Side-chain requirements of a nanobody against Ruania ribonuclease VapC

The surface of Ruania ribonuclease VapC covered by the nanobody consisted of a proline-rich loop and the helices beside it, where leucines and alanines lay among polar and basic side chains. All structures and binding outcomes described here came from computed models of the complex, and none was measured.

Target sequence: MIVVDTNVLSEPLRPSPDPLVLAWLAGHQQQIALTTISIAELLYGARRLPKGRGQSHLLAAIDQLVESAADRLYDFDRAAAASYASLRSERDRAGQPGATEDLMIAGICRVHHASLATRNGRDFLGCGLQLIDPWSPHTTQP

Starting nanobody: QVQLVESGGGLVQPGRSLRLSCAASGYDFSDFSTAWYRQAPGKQRELVASISINGGTYYADSVKGRFTISRDNGKNTVYLQMNSLKPEDTAVYYCNVAVLFYWGQGTQVTVSS

The two are predicted to dock like this:
Amino acid sequence: MIVVDTNVLSEPLRPSPDPLVLAWLAGHQQQIALTTISIAELLYGARRLPKGRGQSHLLAAIDQLVESAADRLYDFDRAAAASYASLRSERDRAGQPGATEDLMIAGICRVHHASLATRNGRDFLGCGLQLIDPWSPHTTQP
Amino acid sequence: QVQLVESGGGLVQPGRSLRLSCAASGYDFSDFSTAWYRQAPGKQRELVASISINGGTYYADSVKGRFTISRDNGKNTVYLQMNSLKPEDTAVYYCNVAVLFYWGQGTQVTVSS
């Protein structure tokens, strides 16, 4: 399974999506998993928009996305919380603190033994994850 | 509830044309990008063409110059005009709008003598 971050997940919803990312998502649709952390970020981004037709359509699109992926939507549950706490402690000791949301996503990925698709792979270095950049088809190994 | 219905497929001879339609309900195409994909037997689904919210278009190299994507926002419909069809274009054609995991049944295009 490949967990996608918010940037990857939002690409089809953008006004001018990158066709390489669209093709990547279509080719991997059976392997893709989402997190409730990314859904929270999408919903927050939509609720920041002015009230009106654009906001309402984006909220509806996010609801359909969540509904369609219900069996592949990973929660930040008790196991993910334990994984996050261990990962954050390790990174703090190494002098490499990360954003809370990023470390929560990384914790979820570790619980599920999932790869992470992200545009910002540097934010996840040292988290023990296999990283994939859908914008750059060649994976750079650490 | 979003529903996408593809139509306009059929059996045609090489060099002929078809026009595919993707009609949406419960959804406004003007707010999101729409794309056509195709899947031939034993092959992966591939992106054929897309049209962005701003009207910008993308075409796969294999169809560039032969296929044209367009939309009619008044009818909430996206079209794929397929000219100079080749046997290699034989596939099931699907449309998708901003929802990666919803795929209709598609429409079959068969190009054969």
């Amino acid at each position: 399974m490949i967990v996608v971050d918010t940037n990857v997940l939002s690409e089809p919803l953008r006004p001018s999506p990158d066709p390489l990312v669209l093709a990547w998502l279509a080719g991997h649709q059976q392997q893709i998993a989402l997190t409730t952390i990314s859904i929270a970020e999408l919903l927050y981004g939509a609720r920041r928009l002015p009230k009106g037709r654009g906001q309402s359509h984006l909220l509806a699109a996010i609801d359909q996305l969540v509904e369609s992926a219900a069996d592949r939507l990973y929660d930040f549950d008790r196991a993910a919380a334990a994984s996050y706490a261990s990962l954050r402690s390790e990174r703090d000791r190494a002098g490499q603190p990360g954003a809370t949301e990023d470390l929560m996503i990384a914790g979820i990925c570790r619980v599920h033994h999932a790869s992470l698709a992200t545009r910002n792979g540097r934010d996840f270095l040292g988290c023990g994850l296999q990283l994939i950049d859908p914008w750059s088809p060649h994976t750079t190994q650490p | 509830q979003v529903q996408l219905v593809e139509s306009g497929g059929g059996l045609v001879q090489p060099g002929r044309s078809l026009r595919l339609s993707c009609a949406a309900s419960g959804y406004d195409f003007s707010d999101f990008s729409t794309a056509w994909y195709r899947q031939a037997p034993g092959k992966q689904r591939e992106l054929v063409a897309s049209i962005s919210i701003n009207g910008g278009t993308y075409y796969a190299d294999s169809v560039k110059g032969r296929f044209t994507i367009s939309r009619d926002n008044g009818k909430n419909t996206v079209y794929l005009q397929m000219n100079s069809l080749k046997p290699e274009d034989t596939a099931v054609y699907y449309c998708n709008v901003a929802v990666l995991f919803y795929w209709g049944q598609g429409t079959q295009v068969t190009v054969s003598s």

Residues were numbered sequentially along each chain, not by an antibody convention. Each mutant was made from, and compared with, the best design up to that point, termed the baseline.

1. The V99R/F101L mutant, altered in CDR3, was compared with the starting design, and its predicted binding was worse. In the baseline, Val99 lay against target Gln64, while Phe101 covered a broad target patch including Ile32, Leu34 and Leu65. The mutant could not be placed reliably on the target. Either the added charge or the lost ring may have been responsible.

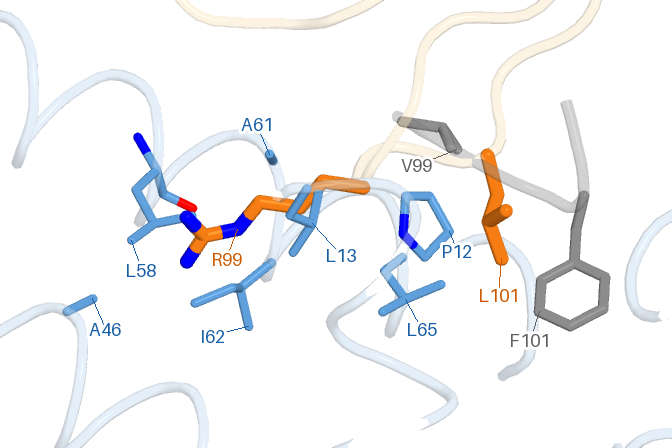
V99R and F101L, overlaid on the baseline pose near target Pro12, Leu13, Ala61 and Leu65, with old side chains gray, new ones orange and target residues blue. Only one of the repeated predictions is pictured each time, with dashes for its possible hydrogen bonds; the description keeps to bonds found in a majority of the models.

2. Introduced together, F32H in CDR1 and F101Y in CDR3 were a large setback for predicted binding. Phe32 had rested against target Leu13, His57 and Ala61, and Phe101 against the patch around target Leu65. Both substitutions added polarity to rings in partly nonpolar surroundings, a plausible cost, although the model was too uncertain to show new contacts.

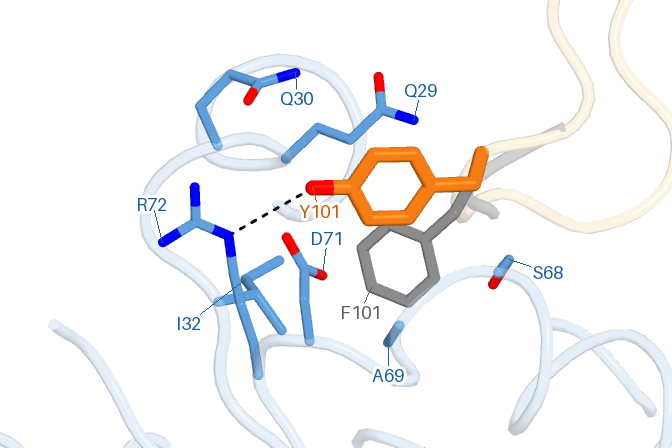
F101Y among target Gln29, Ile32, Ser68 and Arg72.

3. The substitution Y58I in CDR2 greatly weakened the modelled interaction. Tyr58 had packed against target Pro19, and no dependable binding geometry emerged without it. Aromatic faces associate well with proline rings, an arrangement that a branched aliphatic side chain probably could not reproduce.

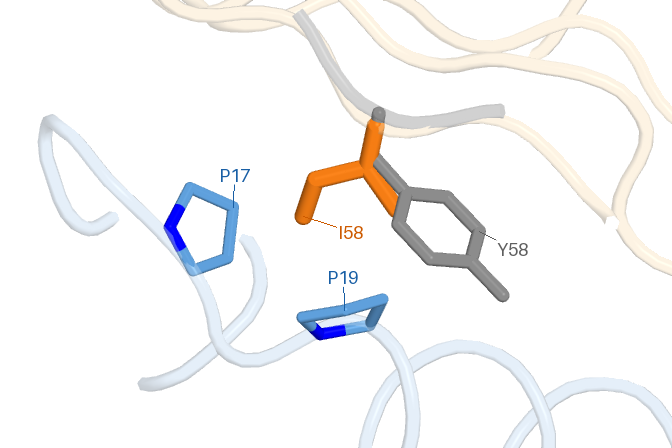
Y58I, overlaid on the baseline pose beside target Pro17 and Pro19.

4. For Y58R, the computed consequence for complex formation was a large loss. The placement of the nanobody was again uncertain. Since neither a hydrophobic nor a long, charged side chain had replaced tyrosine successfully, the ring against target Pro19 appeared to matter in itself.

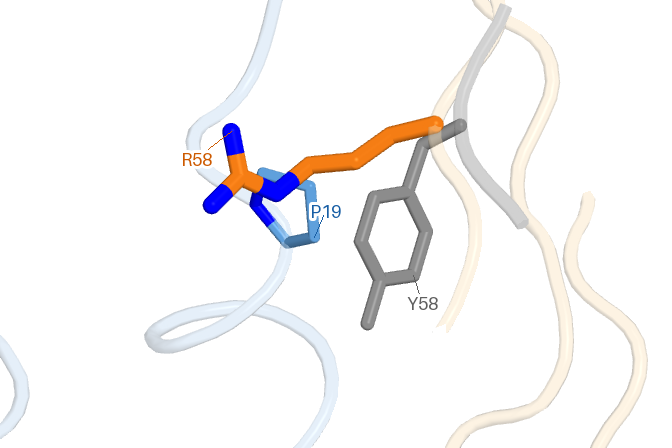
Y58R beside target Pro19.

5. The F101P mutant was assessed against the baseline, and its predicted binding was about the same. The extensive packing of Phe101 gave way to glancing contacts with target Gln29, Gln30, Ser68 and Arg72. The contacts did not explain this tolerance, which suggested that the ring contributed less than its footprint implied. The baseline kept Phe101.

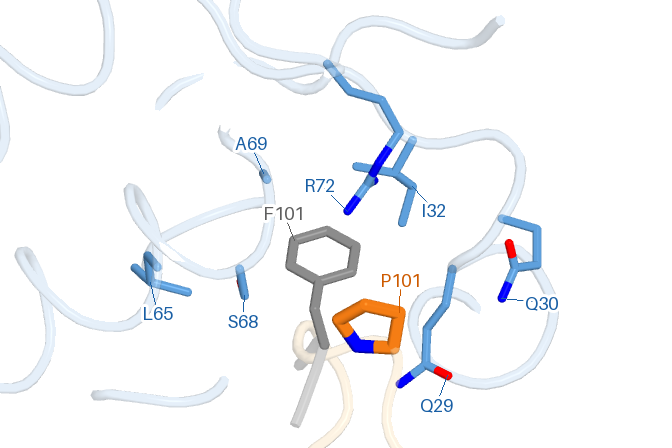
F101P near target Gln29, Gln30, Leu65, Ser68 and Arg72.

6. In combination, S30I in CDR1 and A98E in CDR3 were a severe setback for modelled binding. Ser30 had made no consistent target contact, and Ala98 had only grazed target Pro12 and Leu13. A carboxylate beside these nonpolar residues could be costly to bury, but no reliable pose was obtained and neither substitution was tested alone.

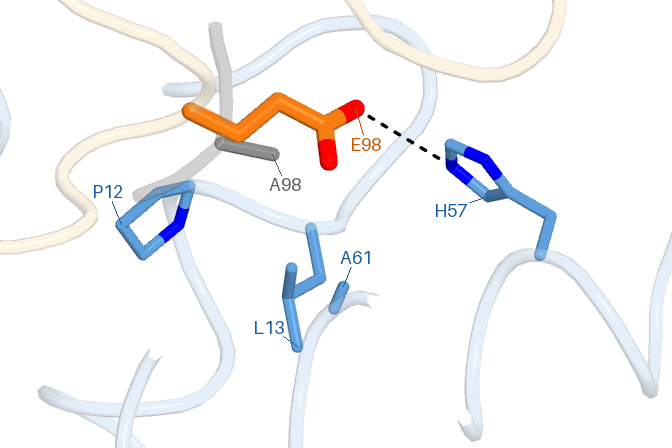
A98E near target Pro12, Leu13, His57 and Ala61.

7. The CDR2 pair S52M and I53Y weakened the predicted interaction. Ser52 had touched target Ser16, while Ile53 had packed on target Pro15 and shared a main-chain hydrogen bond with it. The mutant's contacts could not be assigned with confidence, but two larger side chains may have crowded this close approach to the target loop.

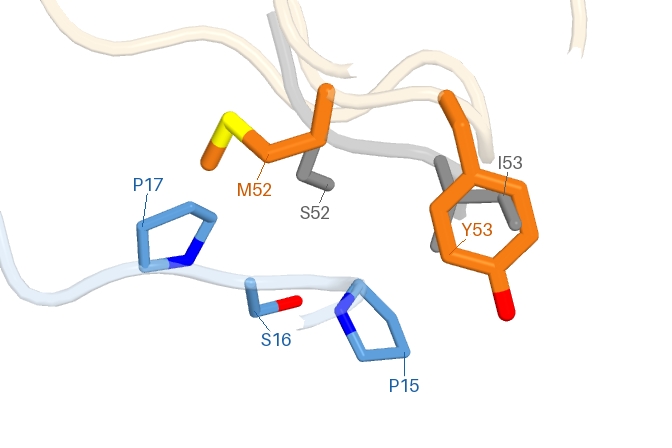
S52M and I53Y along target Pro15, Ser16 and Pro17.

8. For S52N, the predicted consequence for complex formation was a large gain. Asn52 preserved the packing against target Ser16 and added a hydrogen bond to it. The amide reaches slightly farther than a serine hydroxyl, and probably suited this polar point on the loop without adding much bulk. This mutant became the baseline.

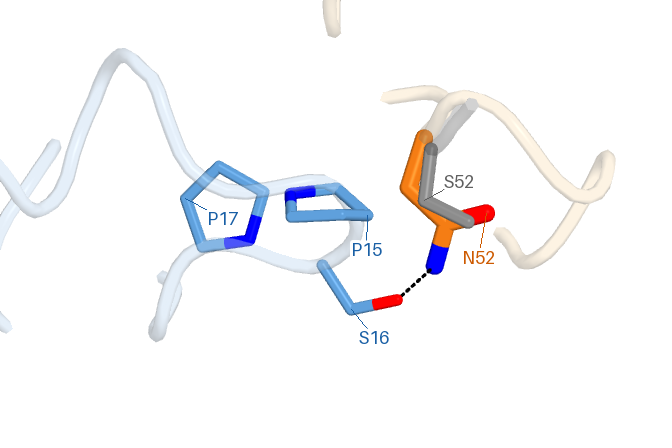
S52N beside target Pro15, Ser16 and Pro17.

9. The N52L/F101M mutant was set against the new baseline, and its computed binding was far worse. Asn52 had been hydrogen-bonded to target Ser16, and Phe101 in this baseline packed only on target Leu65. Leucine resembles asparagine in size, but its side chain cannot form hydrogen bonds. That offered a plausible explanation, though the pose was unresolved and Met101 may have contributed.

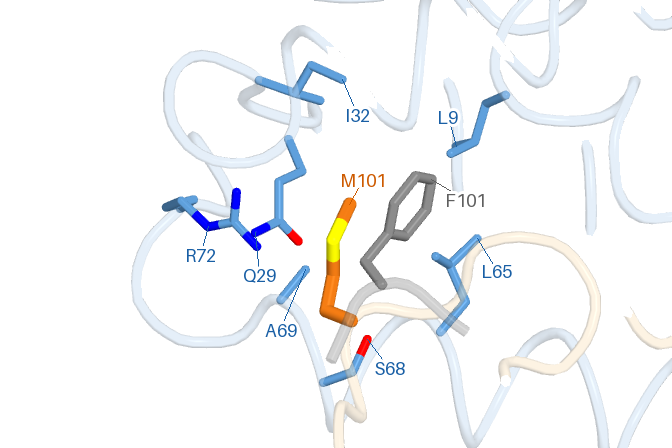
F101M among target Leu9, Ile32, Leu65 and Ser68.

10. Introduced into CDR2, I53P was a major setback for predicted binding. Pro53 still lay against target Pro15, but the hydrogen bond between the two backbones disappeared. Proline lacks an amide hydrogen and restricts the main chain, so packing alone seemed insufficient at this position.

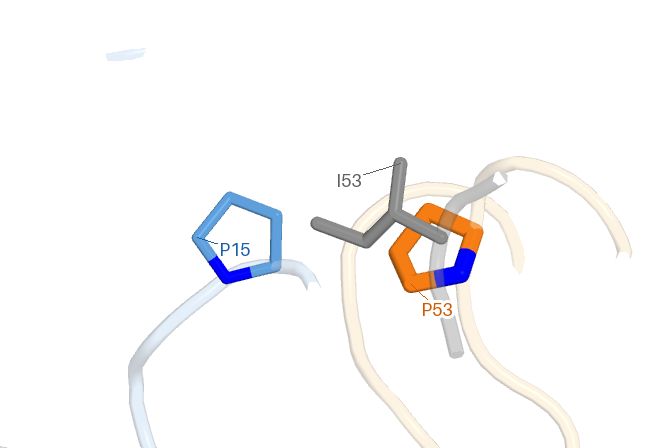
I53P against target Pro15.

11. Together, N54D in CDR2 and L100F in CDR3 strengthened the modelled interaction. Asp54, like the asparagine before it, only brushed target Ser16. Leu100 had made slight contact with target Ser68, whereas Phe100 packed against target Leu25. The gain came despite loss of the hydrogen bond from Asn52 to target Ser16. The new hydrophobic contact was a possible cause, but the substitutions were not separated, and both were carried forward.

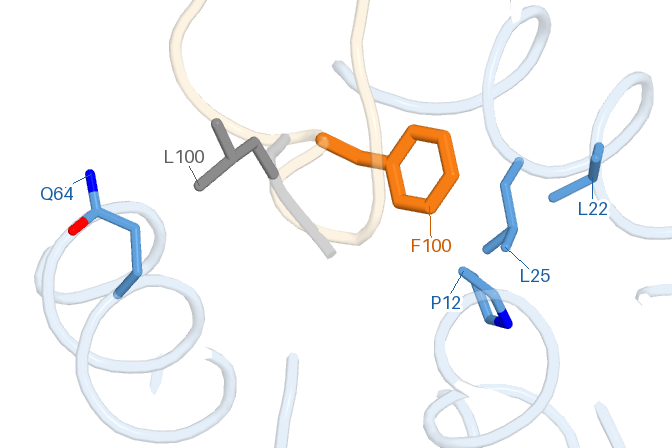
L100F near target Pro12, Leu22, Leu25 and Gln64.

12. For A98G with F101L, both in CDR3, the computed result was a gain in binding. The nanobody shifted on the target. Ala98 had packed on target Leu13, whereas Gly98 merely grazed target Pro12. Leu101 left the target patch around Ile32 and Leu34 to lie against Leu13, Ala61, Gln64 and Leu65, with a backbone hydrogen bond to Gln64. Binder Val99 moved from target Gln64 onto Pro12, Leu22 and Leu25. Meanwhile, binder Phe32 lost its contact with target His57, and framework Arg45 its hydrogen bond to target Gln29. The smaller side chains may jointly have let CDR3 settle more fully onto nonpolar surface. This mutant became the baseline.

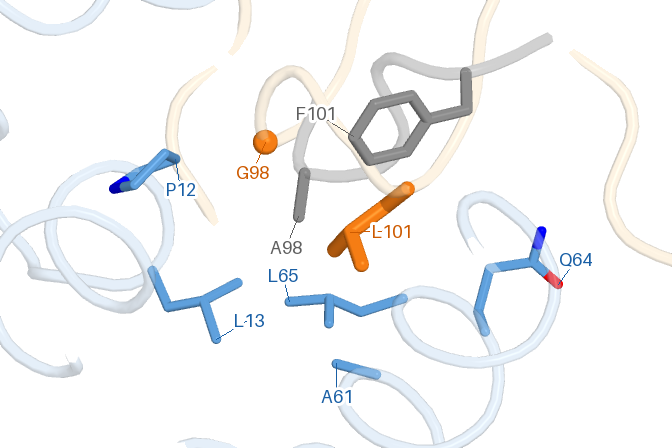
A98G and F101L near target Pro12, Leu13, Ala61, Gln64 and Leu65, with the previous binder overlaid on the new pose.

13. The I53R/F100L mutant was compared with this baseline, and its predicted binding was worse. Arg53 retained both the packing and the backbone hydrogen bond with target Pro15. In the shifted pose, Phe100 had contacted target Leu9, Leu25, Ile32 and Leu65. Leu100 packed only against target Gln29 and Leu65, though its backbone bond to target Ser68 persisted. Binder Val99 also lost a backbone hydrogen bond to target Gln29. Poorer filling of the hydrophobic cluster was one possible cause, and the new charge another.

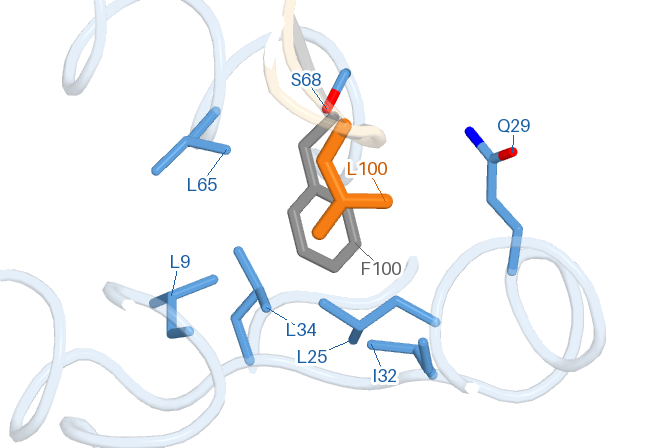
F100L among target Leu9, Leu25, Gln29, Ile32 and Leu65.

14. Placed in CDR1, D31Y was an essentially neutral change for modelled binding. Like Asp31, Tyr31 packed against and hydrogen-bonded to target His57, and it added a hydrogen bond to target Arg53. That bond may only have offset the removal of a negative charge near the arginine. The baseline retained Asp31.

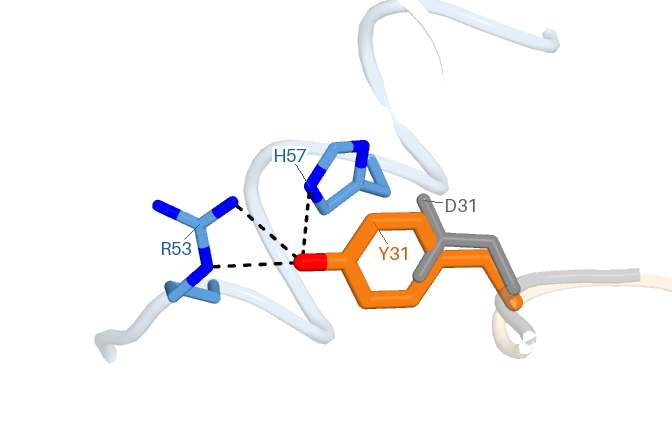
D31Y beside target Arg53 and His57.

15. The combination of S30D and F100L greatly weakened the predicted interaction. Neither Ser30 nor Asp30 made a persistent target contact. Leu100 again gave up target Leu9, Leu25 and Ile32, and here the backbone bond to target Ser68 was lost too. In CDR1, Asp31 parted from target His57, and Phe32 from target Ala61. Another carboxylate between binder Asp28 and Asp31 might have disturbed that loop, but its effect could not be separated from that of Leu100.

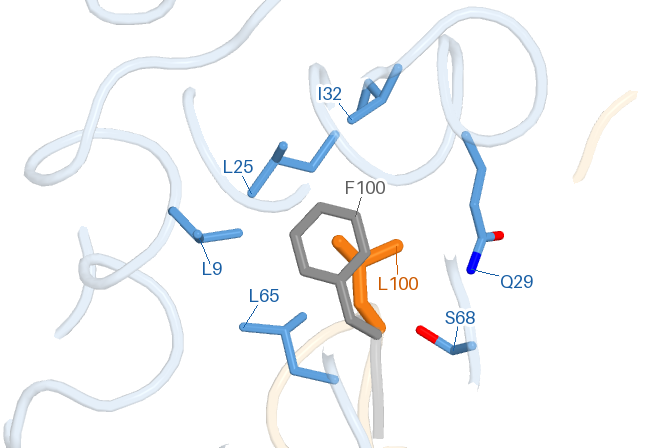
F100L near target Leu9, Leu25, Ile32, Leu65 and Ser68.

16. For I53R alone, the computed consequence for complex formation was a loss. Packing and backbone hydrogen bonding with target Pro15 were both preserved, so the contacts did not account for the result. Compact, nonpolar isoleucine may simply have suited the proline better. Arginine could therefore also have caused some or all of the loss in mutant 13.

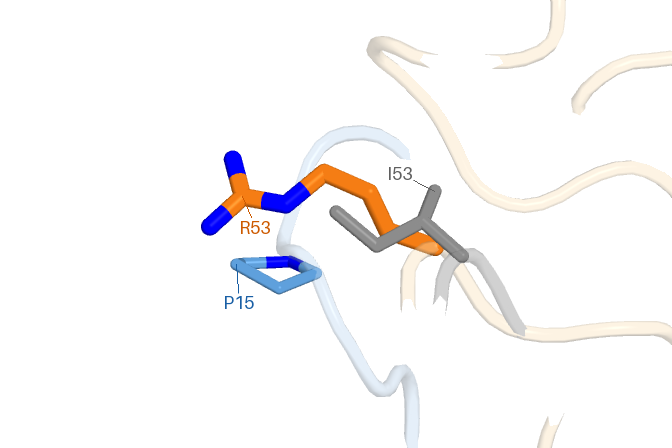
I53R against target Pro15.

The best design was mutant 12, which carried S52N, N54D, A98G, L100F and F101L. Its interface was modelled with confidence, and its predicted binding was far better than that of the starting nanobody.

Final sequence: QVQLVESGGGLVQPGRSLRLSCAASGYDFSDFSTAWYRQAPGKQRELVASINIDGGTYYADSVKGRFTISRDNGKNTVYLQMNSLKPEDTAVYYCNVGVFLYWGQGTQVTVSS

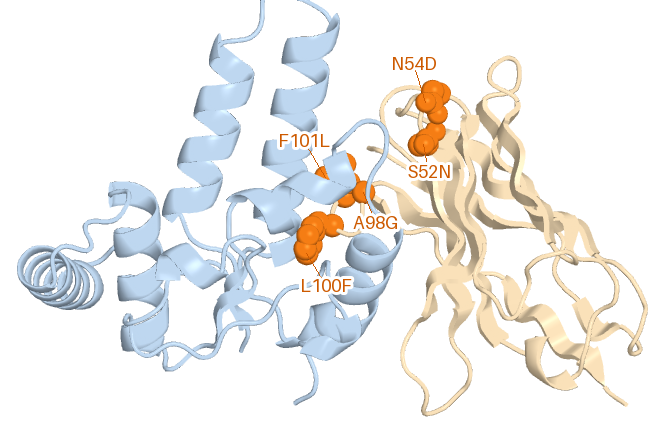
The whole final complex, with the target pale blue, the binder pale orange and side chains that differ from the start shown as orange spheres.

Along the target loop, the predictions favored a small amide at binder position 52 facing Ser16, isoleucine at 53 with its backbone bonded to Pro15, and an aromatic ring at 58 against Pro19. These preferences had the firmest support, since each rested on single substitutions.

On the target helices, the models favored a hydrophobic CDR3 following Gly98. Val99 lay on target Pro12, Leu22, Leu25 and Ala26, Phe100 occupied the target cluster of Leu9, Leu25, Ile32 and Leu65, and Leu101 spanned target Leu13 and the helix bearing Ala61. The gains here came from paired substitutions, and position 101 did not require an aromatic ring. CDR1 completed the interface, with Phe32 on target Leu13 and Ala61, Asp28 in a salt bridge with target Arg53, and either aspartate or tyrosine at 31 hydrogen-bonded to target His57.

The predictions argued against proline or arginine at binder position 53 and against isoleucine or arginine at 58. Less certainly, because the evidence came from double mutants, they disfavored nonpolar side chains at 52, histidine at 32, charge at 98 or 99, replacement of Ser30, and a smaller side chain in place of Phe100.